The target is a siderophore-interacting protein C-terminal domain-containing protein from Micrococcales, possibly just one domain of it: MIDEPHFLLVGDSRDIPTIAGMLNRLPVGSAGQVYLEVASAIQIRPLPAPEGIAVHWLCRDRAPHPIPARGELAARAVAAWVSEWMPDEQGSHPHPYIMWIGCSTSAPVTQLYRDLADRLGDAHLHHPHY

The starting binder is an antibody Fv: VH: QVQLQESGPGLVKPSETLSLTCTVSGFSISNYDWHWVRQAPGKGLEWLGVIFSPVLSNYNTPFTSRLTISVDTSKNQFSLKLSSVTAADTAVYYCARSDFQALLHWGQGTLVTVSS VL: EIVLTQSPDFQSVTPKEKVTITCRASQSVDSNLHWYQQKPDQSPKLLIKHADELESGIPSRFSGSGSGTDFTLTINSLEAEDAATYYCQQSDIAVLTFGQGTKLEIK

Backbone model:
């Protein structure tokens, strides 16, 4: 029996349709977290997901001033998630975790993805650009 | 070293399901991103979708209701199913592996004709 | 959806000339633009990735440039074997798209 992977799906408002499709095609018992960065709460919409997947909305207009640049909240969420869920930071190895990190036009997120790929060395880390 | 090879029926009847398999050698199917691309006769390239092995998938918008891409790790294969086909689905179908979303390794392509 | 528009659709060219093909994106794709060559009855072959990175094994007469919305593939000193159709492809968003293609023929 193979352990079910724990998912991290991260995106901005442009990634909502892609992430919605991914969630719709996941097995019922899937578990993990979704972080979606939007400019304002008006962009929040219902996002059906397996019961084990928590959906978190990150609103830039509700952050402390100055308002964060696009991708900063998403990058911080990924960093915090990795710190909490992935204590082994060295080497390539099969993980029960699968990460998909969108925010394709964000330099902070792209740089975070590259840093993670160098640290983890595993193909279970996905990014639309890389 | 790396080879991708499409296989499946070359003729499919309208309204039925087109089913293709891509057999991969040189790489483990459990890693990397695996794509389907098609090309209607005399036309350009059309991206269908990707599977981020083994279960995350993203499909081109017109195909979200008809397309399924899946992985069989025991056979080192990934597959395409396209339901409710019409003559407009007649094309050469390619499987491919991306490296940072550039499609680096391509199969040879297989022609699928949708005809009564 | 990001639409990629190539120019020209078709070009008949003389060997040893410089050839320029353009690709225009409907919105910025940063540098996430790739070029492919497809010869008749063959699979596409990656030439240039990320706007200007020549893929290993591709002749140095091929080069790419651009960022944002305007991109160029250049073939310096065209050879007969370069007769093919050329496609650009963006990966800036999760849904990938190709340009309509540019067919080059040798005079």
């Amino acid at each position: 029996m193979i352990d079910e992977p724990h998912f991290l799906l991260v995106g901005d408002s442009r990634d909502i349709p892609t992430i919605a499709g991914m969630l719709n095609r996941l097995p019922v018992g899937s578990a993990g977290q979704v972080y979606l960065e939007v400019a304002s709460a008006i962009q929040i919409r219902p996002l059906p997901a397996p019961e084990g997947i928590a959906v978190h909305w990150l609103c830039r207009d509700r952050a402390p001033h100055p308002i964060p640049a696009r991708g900063e909240l998403a990058a911080r969420a990924v960093a915090a998630w990795v710190s909490e869920w992935m204590p082994d930071e060295q080497g390539s190895h099969p993980h029960p975790y699968i990460m998909w990190i969108g925010c394709s036009t964000s330099a902070p997120v792209t740089q975070l993805y590259r840093d993670l790929a160098d640290r983890l060395g595993d193909a279970h880390l996905h990014h639309p650009h890389y | 070293q790396v080879q991708l090879q499409e296989s499946g029926p070359g003729l499919v009847k309208p309204s039925e399901t087109l089913s293709l398999t891509c057999t991969v050698s040189g790489f483990s199917i459990s890693n990397y991103d695996w794509h389907w691309v098609r090309q209607a006769p005399g036309k350009g390239l059309e991206w269908l979708g990707v599977i981020f092995s083994p279960v995350l998938s993203n499909y081109n918008t017109p195909f979200t209701s008809r397309l399924t891409i899946s992985v069989d790790t025991s056979k080192n294969q990934f597959s395409l199913k396209l339901s409710s086909v019409t003559a407009a689905d007649t094309a050469v179908y390619y499987c491919a592996r991306s490296d940072f979303q550039a499609l680096l390794h391509w199969g040879q392509g297989t022609l699928v004709t949708v005809s009564s | 959806e990001i639409v990629l528009t190539q120019s020209p659709d078709f070009q008949s060219v003389t060997p040893k000339e410089k050839v320029t093909i353009t690709c225009r994106a409907s919105q910025s794709v940063d540098s996430n633009l790739h070029w492919y060559q497809q010869k008749p009855d063959q699979s596409p072959k990656l030439l240039i990735k990320h706007a200007d990175e020549l893929e290993s094994g591709i002749p140095s007469r091929f080069s790419g440039s651009g960022s944002g919305t305007d991109f160029t593939l250049t073939i310096n000193s065209l050879e007969a074997e370069d007769a093919a159709t050329y496609y650009c492809q963006q990966s800036d968003i999760a849904v990938l798209t190709f340009g309509q293609g540019t067919k080059l023929e040798i005079k």

Binder residues carry H: or L: for the heavy or light chain, target residues have no prefix, and numbering is sequential along each chain. Every structure and binding change here comes from computation, not experiment.

The site combines strand residues F7, L9, I98 and W100, helix residues T18, M22 and R25, and a loop bearing H126, P128, H129 and Y130. At the start, CDR-H2 lies against the strands and helix, while CDR-H1, CDR-H3 and the light chain meet the loop. Each candidate is compared with the baseline, the best design so far.

Is the H:F100H/L:D30E version a better binder than the start? Yes, it is predicted to be better, and it becomes the baseline. Histidine at H:100 rests against Y130 as phenylalanine did, with a smaller, more polar ring. L:D30 had no stable contact, whereas the longer glutamate just reaches T105 and H129. Either substitution could be responsible.

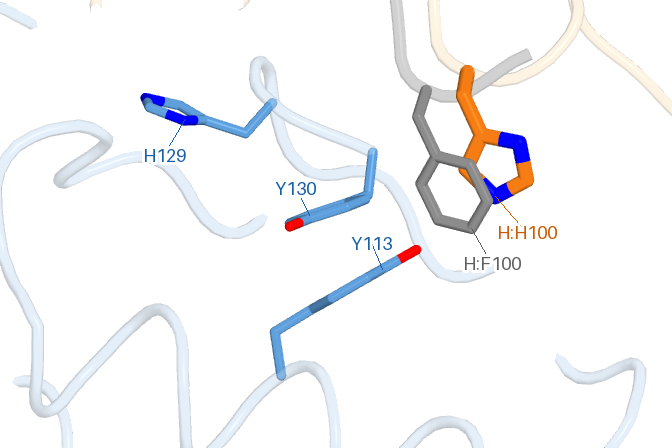
H:F100H beside Y113, H129 and Y130, with the old side chain in gray, the new one in orange and target residues in blue. Only one of the repeated predictions is pictured each time, with dashes for its possible hydrogen bonds; the discussion ignores those that don't recur across predictions.

How would you characterise binding after H:F52Y/H:S57Q/L:A94V? It is impaired in the prediction, so the baseline stands. Tyrosine keeps the phenylalanine's contacts with M22, W100 and H126 and adds P128, and valine meets T18 as alanine did. Glutamine, however, only leans on R25, where serine made both backbone and side-chain hydrogen bonds. Elsewhere, H:S53 gains a backbone hydrogen bond to H126 and L:N32 lets go of H129. The lost bonds to R25 are a plausible cost, though not an isolated one.

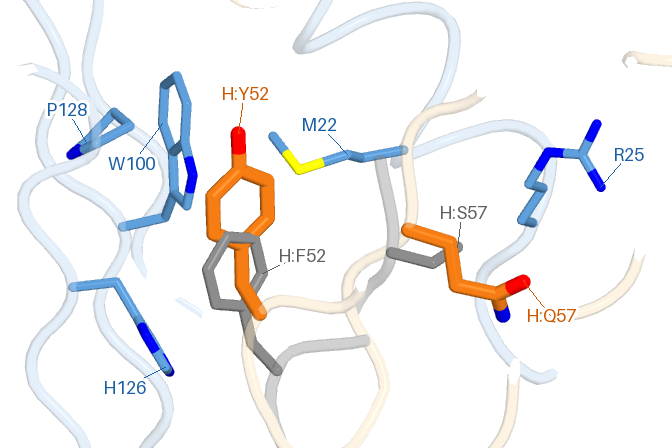
H:F52Y/H:S57Q with target residues M22, R25, W100, H126 and P128.

Is binding preserved, improved or reduced following H:D99E/L:E30D/L:V95D? It is computed to be preserved, and the baseline stays. Neither H:99 nor L:95 holds a steady contact before or after, and shortening L:E30 removes only its faint touch on T105 and H129. These positions appear to contribute little directly.

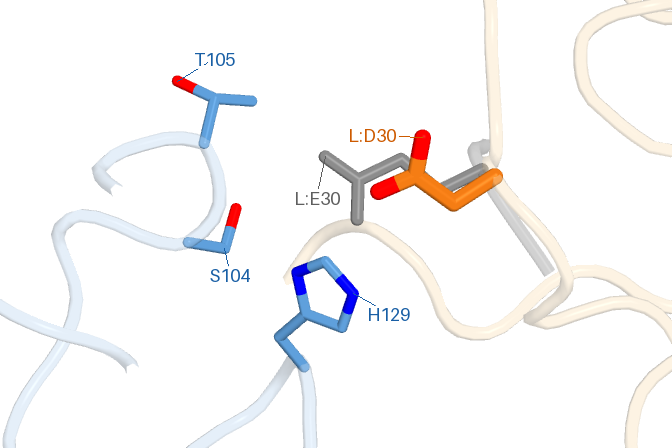
L:E30D near target residues S104, T105 and H129.

Is the H:S57T/H:H100F/L:A94S candidate a stronger binder? No, it is expected to bind about as well, and it is not carried forward. Threonine retains a hydroxyl and both hydrogen bonds to R25. The ring at H:100 shifts from Y130 to H129, and serine at L:94 only grazes T18. Again H:S53 gains its bond to H126 while L:N32 loses H129, so small gains and losses may cancel.

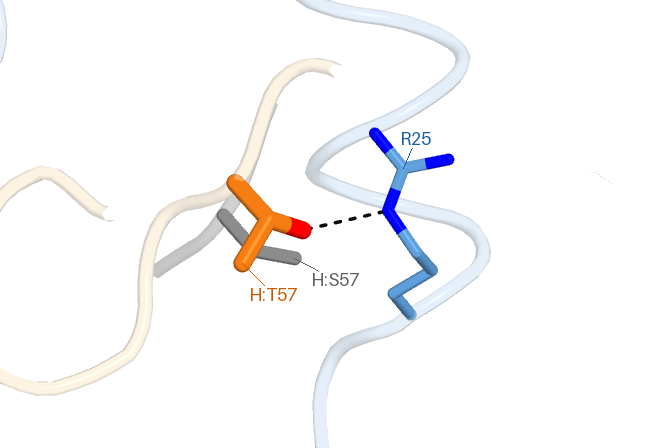
H:S57T beside target residue R25.

Up, down or flat: where does binding go after H:F52V/H:Y59L/L:S91M? Predicted binding goes far down, and the candidate is dropped. In the baseline, H:F52 sits against M22, W100 and H126, H:Y59 lies along R25, and L:S91 brushes P128 and H129. The candidate cannot be placed reliably on the target. Losing two aromatic rings and enlarging a small residue could each do harm.

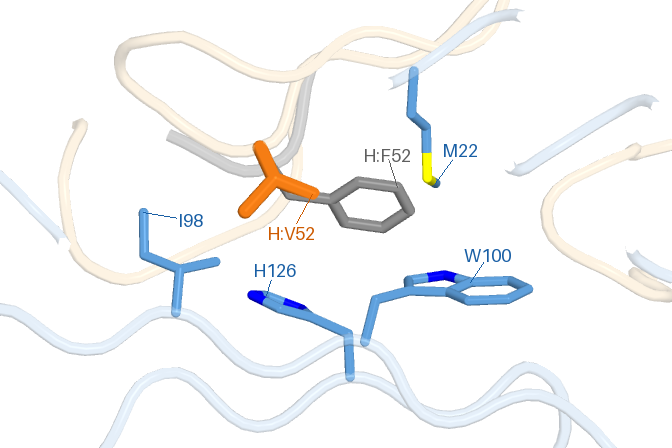
H:F52V laid onto the baseline's pose, with M22, I98, W100 and H126.

Does binding go down after H:D33L? Yes, modelled binding falls sharply, so aspartate stays. This CDR-H1 residue hydrogen-bonds to H126, which the similarly sized but nonpolar leucine side chain cannot do. No dependable pose emerges, but the single substitution suggests that H126 needs its polar partner.

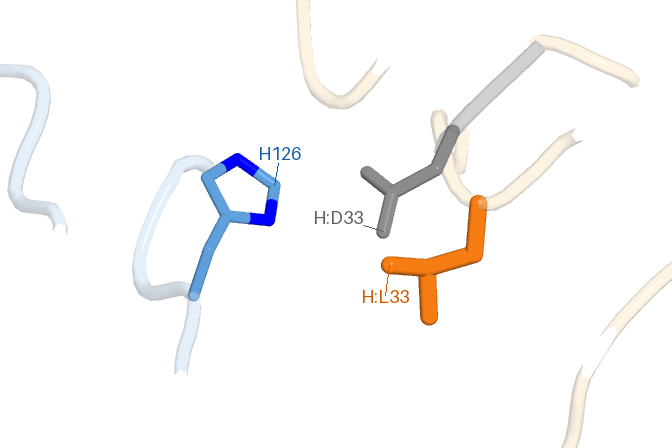
H:D33L beside target residue H126.

Does H:F52G make a better binder than the baseline? No, it is predicted to make a far poorer one, and phenylalanine remains. Glycine removes the whole side chain that bridged M22, W100 and H126, and it also makes the backbone more flexible. The new arrangement is uncertain, but lost packing is the likely penalty.

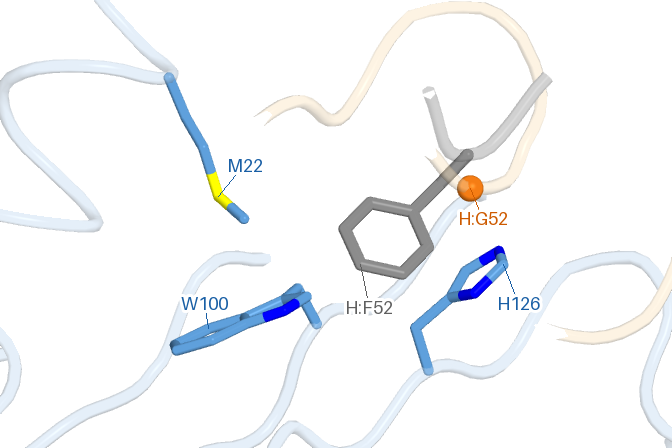
H:F52G among target residues M22, W100 and H126.

What is the binding outcome of H:N58D? Computed binding improves, and this is the new baseline. Asparagine rested against T18, and aspartate keeps that contact while adding a hydrogen bond. Its neighbours engage further too: H:F52 reaches P128, the H:S53 backbone bonds to H126, and H:P54 meets H124, although L:N32 loses H129. The gain belongs to this one substitution, perhaps because a carboxylate is a good acceptor for the T18 hydroxyl and suits the nearby positive R25.

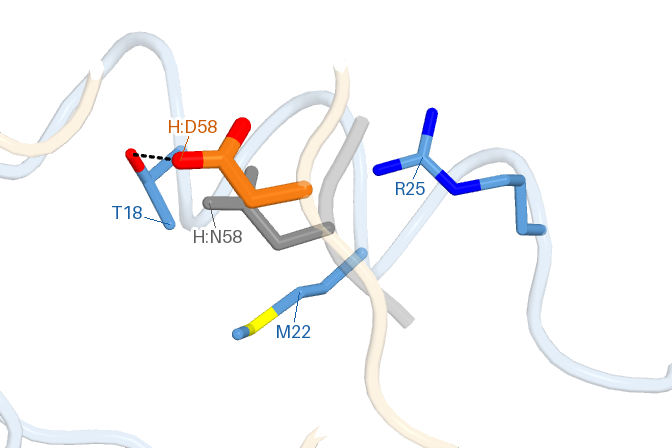
H:N58D with target residues T18, M22 and R25.

Following H:S57T/H:Q101I/L:N32Q, is binding preserved, improved or reduced? It is predicted to improve, and all three substitutions join the baseline. Threonine maintains both bonds to R25. Isoleucine gives up the glutamine's hydrogen bond to the P128 backbone and its contacts with P128 and H129, settling against Y130 instead. The light touch of L:32 moves from T105 to H129 and Y130. Meanwhile, H:H100 forms a backbone-to-backbone hydrogen bond with H129, and L:H50 bonds to the Y130 backbone. A better fit around this loop may explain the gain, but no single substitution can claim it.

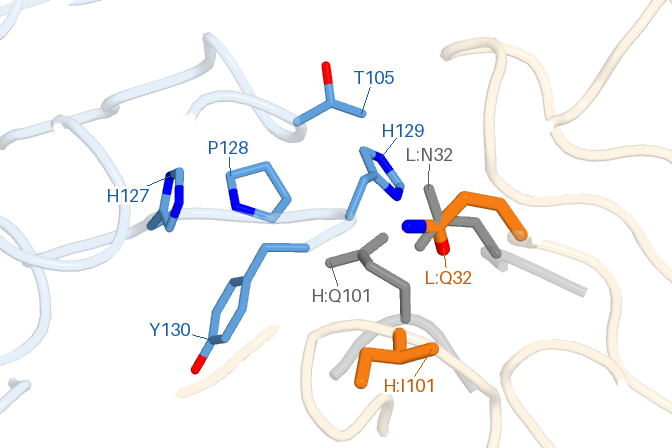
H:Q101I/L:N32Q near target residues T105, H127, P128, H129 and Y130.

Does the H:T57L/L:H50D candidate bind more strongly? No, it is expected to be much weaker, and it is set aside. Leucine still touches R25 but makes neither of the threonine's hydrogen bonds, and aspartate in CDR-L2 loses the bond to the Y130 backbone. H:D58 also loses its bond to T18, and H:F52 its contact with P128. Both sides of the interface seem to suffer, so the blame cannot be divided.

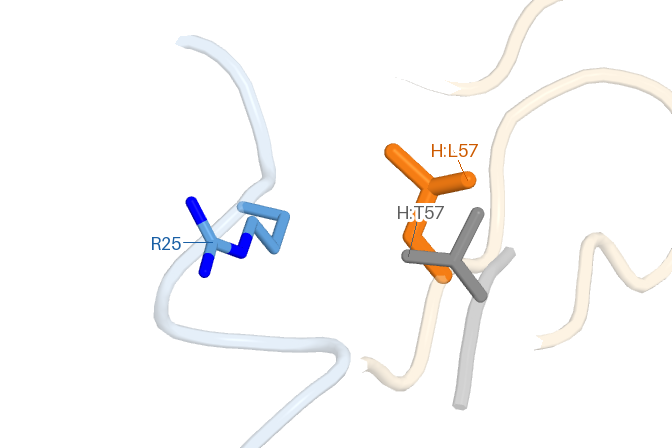
H:T57L beside target residue R25.

Is binding up, down or flat after H:D58N/H:H100F/L:A94S? It is down in the prediction, and the baseline holds. Phenylalanine stays against Y130 but lacks the histidine's backbone bond to H129. Serine at L:94 skims R14 as well as T18. Notice that asparagine keeps the hydrogen bond to T18 here, so that bond's mere presence probably does not explain the earlier advantage of aspartate. Charge at H:58 and the lost backbone bond may both matter.

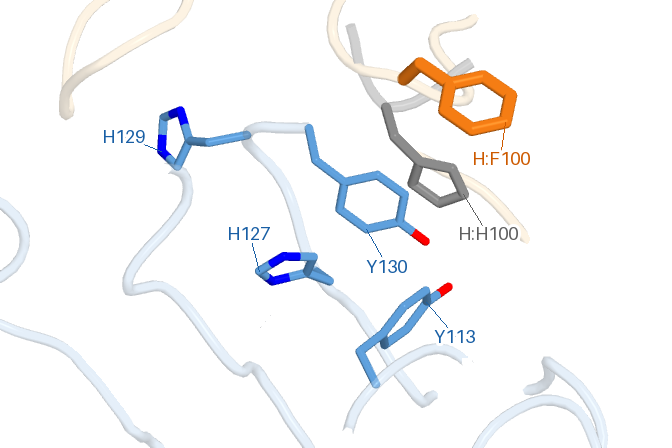
H:H100F with target residues Y113, H127, H129 and Y130.

Does binding fall after L:S91F? Yes, computed binding falls steeply, and serine is retained. This CDR-L3 serine only brushes H129, so its contacts alone do not explain the loss, and the candidate has no trustworthy pose. A bulky ring may crowd the target loop or disturb the antibody's own loops.

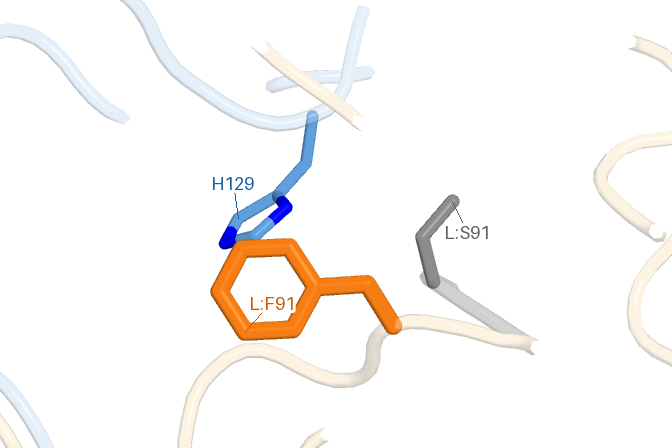
L:S91F laid onto the baseline's pose, beside H129.

Would you take H:S30N/L:S91I for a better binder than the baseline? It is predicted to be far poorer, and neither substitution is kept. Beforehand, H:S30 lightly touches A123 and H124, and L:S91 grazes H129. Afterwards, the binding mode is unresolved. Crowding at L:91 would fit the methionine and phenylalanine candidates too, although H:S30N may contribute.

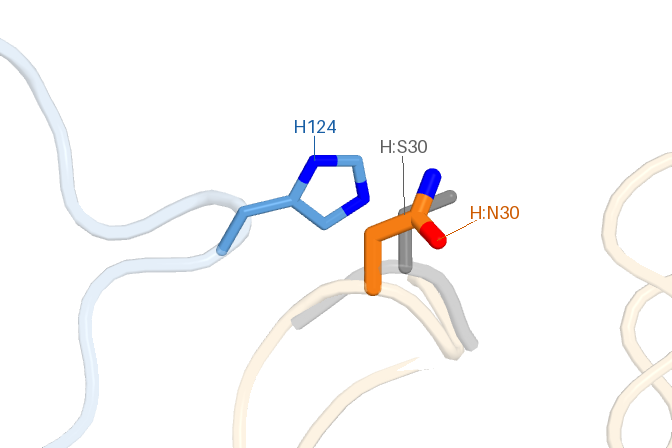
H:S30N laid onto the baseline's pose, beside H124.

How does binding fare with H:L56P/H:D58E? Modelled binding is severely impaired, leaving the baseline unchanged. H:L56 nestles among F7, L9, M22, I98 and W100, while H:D58 bonds to T18. With no reliable structure for the candidate, we can only infer that proline fills the hydrophobic patch poorly and constrains the backbone, or that the longer glutamate misplaces its carboxylate.

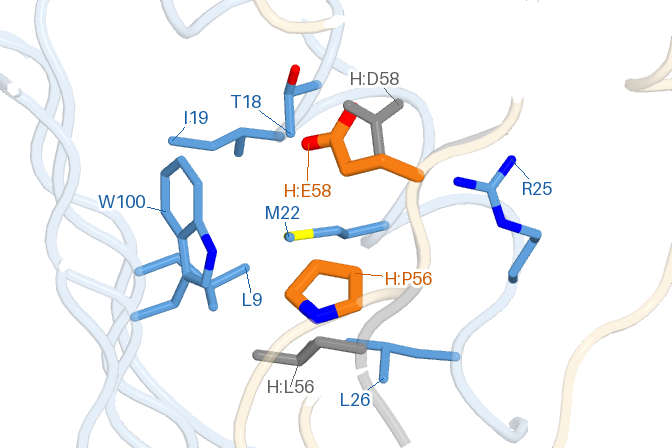
H:L56P/H:D58E laid onto the baseline's pose, with target residues including L9, T18, M22, R25 and W100.

Is binding preserved, improved or reduced by H:F52V alone? It is predicted to be greatly reduced, so phenylalanine stays. The ring spans M22, W100, H126 and P128, whereas the valine candidate finds no convincing placement. Taken with glycine, this suggests that the position needs size and reach as well as hydrophobicity.

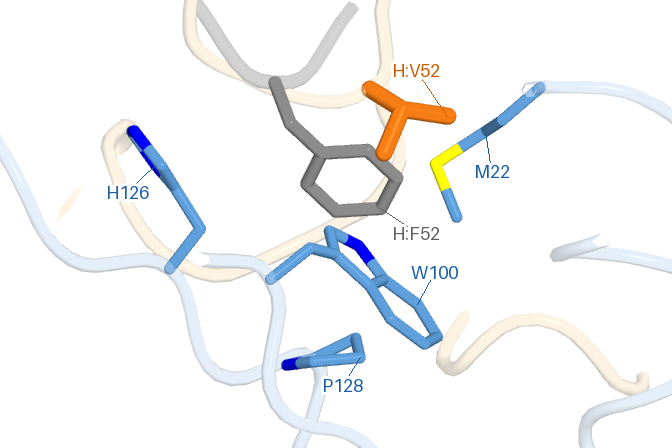
H:F52V among target residues M22, W100, H126 and P128.

The best design carries H:S57T/H:N58D/H:F100H/H:Q101I/L:D30E/L:N32Q and is predicted to bind far better than the start, with a confidently modelled interface: VH: QVQLQESGPGLVKPSETLSLTCTVSGFSISNYDWHWVRQAPGKGLEWLGVIFSPVLTDYNTPFTSRLTISVDTSKNQFSLKLSSVTAADTAVYYCARSDHIALLHWGQGTLVTVSS VL: EIVLTQSPDFQSVTPKEKVTITCRASQSVESQLHWYQQKPDQSPKLLIKHADELESGIPSRFSGSGSGTDFTLTINSLEAEDAATYYCQQSDIAVLTFGQGTKLEIK

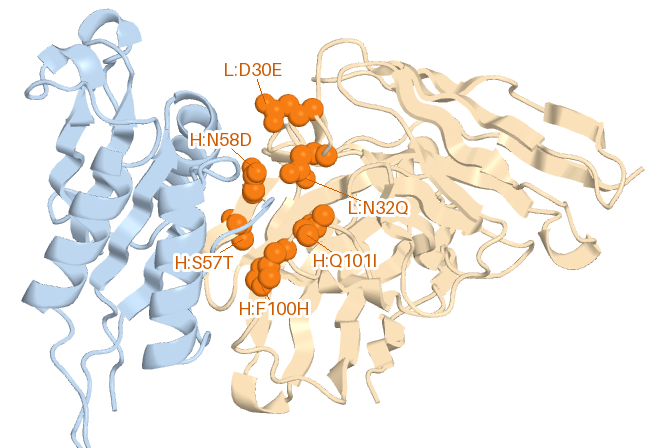
The whole final complex, with the target in pale blue, the binder in pale orange and side chains that differ from the start as orange spheres.

So what does this target want from a binder? The predictions favor a hydrophobic core from CDR-H2, with phenylalanine at H:52 against M22, W100, H126 and P128, and leucine at H:56 in the adjoining nonpolar patch. Around it they favor specific polar partners: aspartate at H:33 for H126, serine or threonine at H:57 for R25, and aspartate at H:58 for T18. At H129 and Y130 they favor histidines at H:100 and L:50 with isoleucine at H:101, although that evidence comes only from combined substitutions.

The predictions argue against shrinking H:52, making H:33 nonpolar, or adding bulk at L:91, however slight its contact looks. With less certainty, they also disfavor proline at H:56, glutamate at H:58, and longer side chains without a hydroxyl at H:57.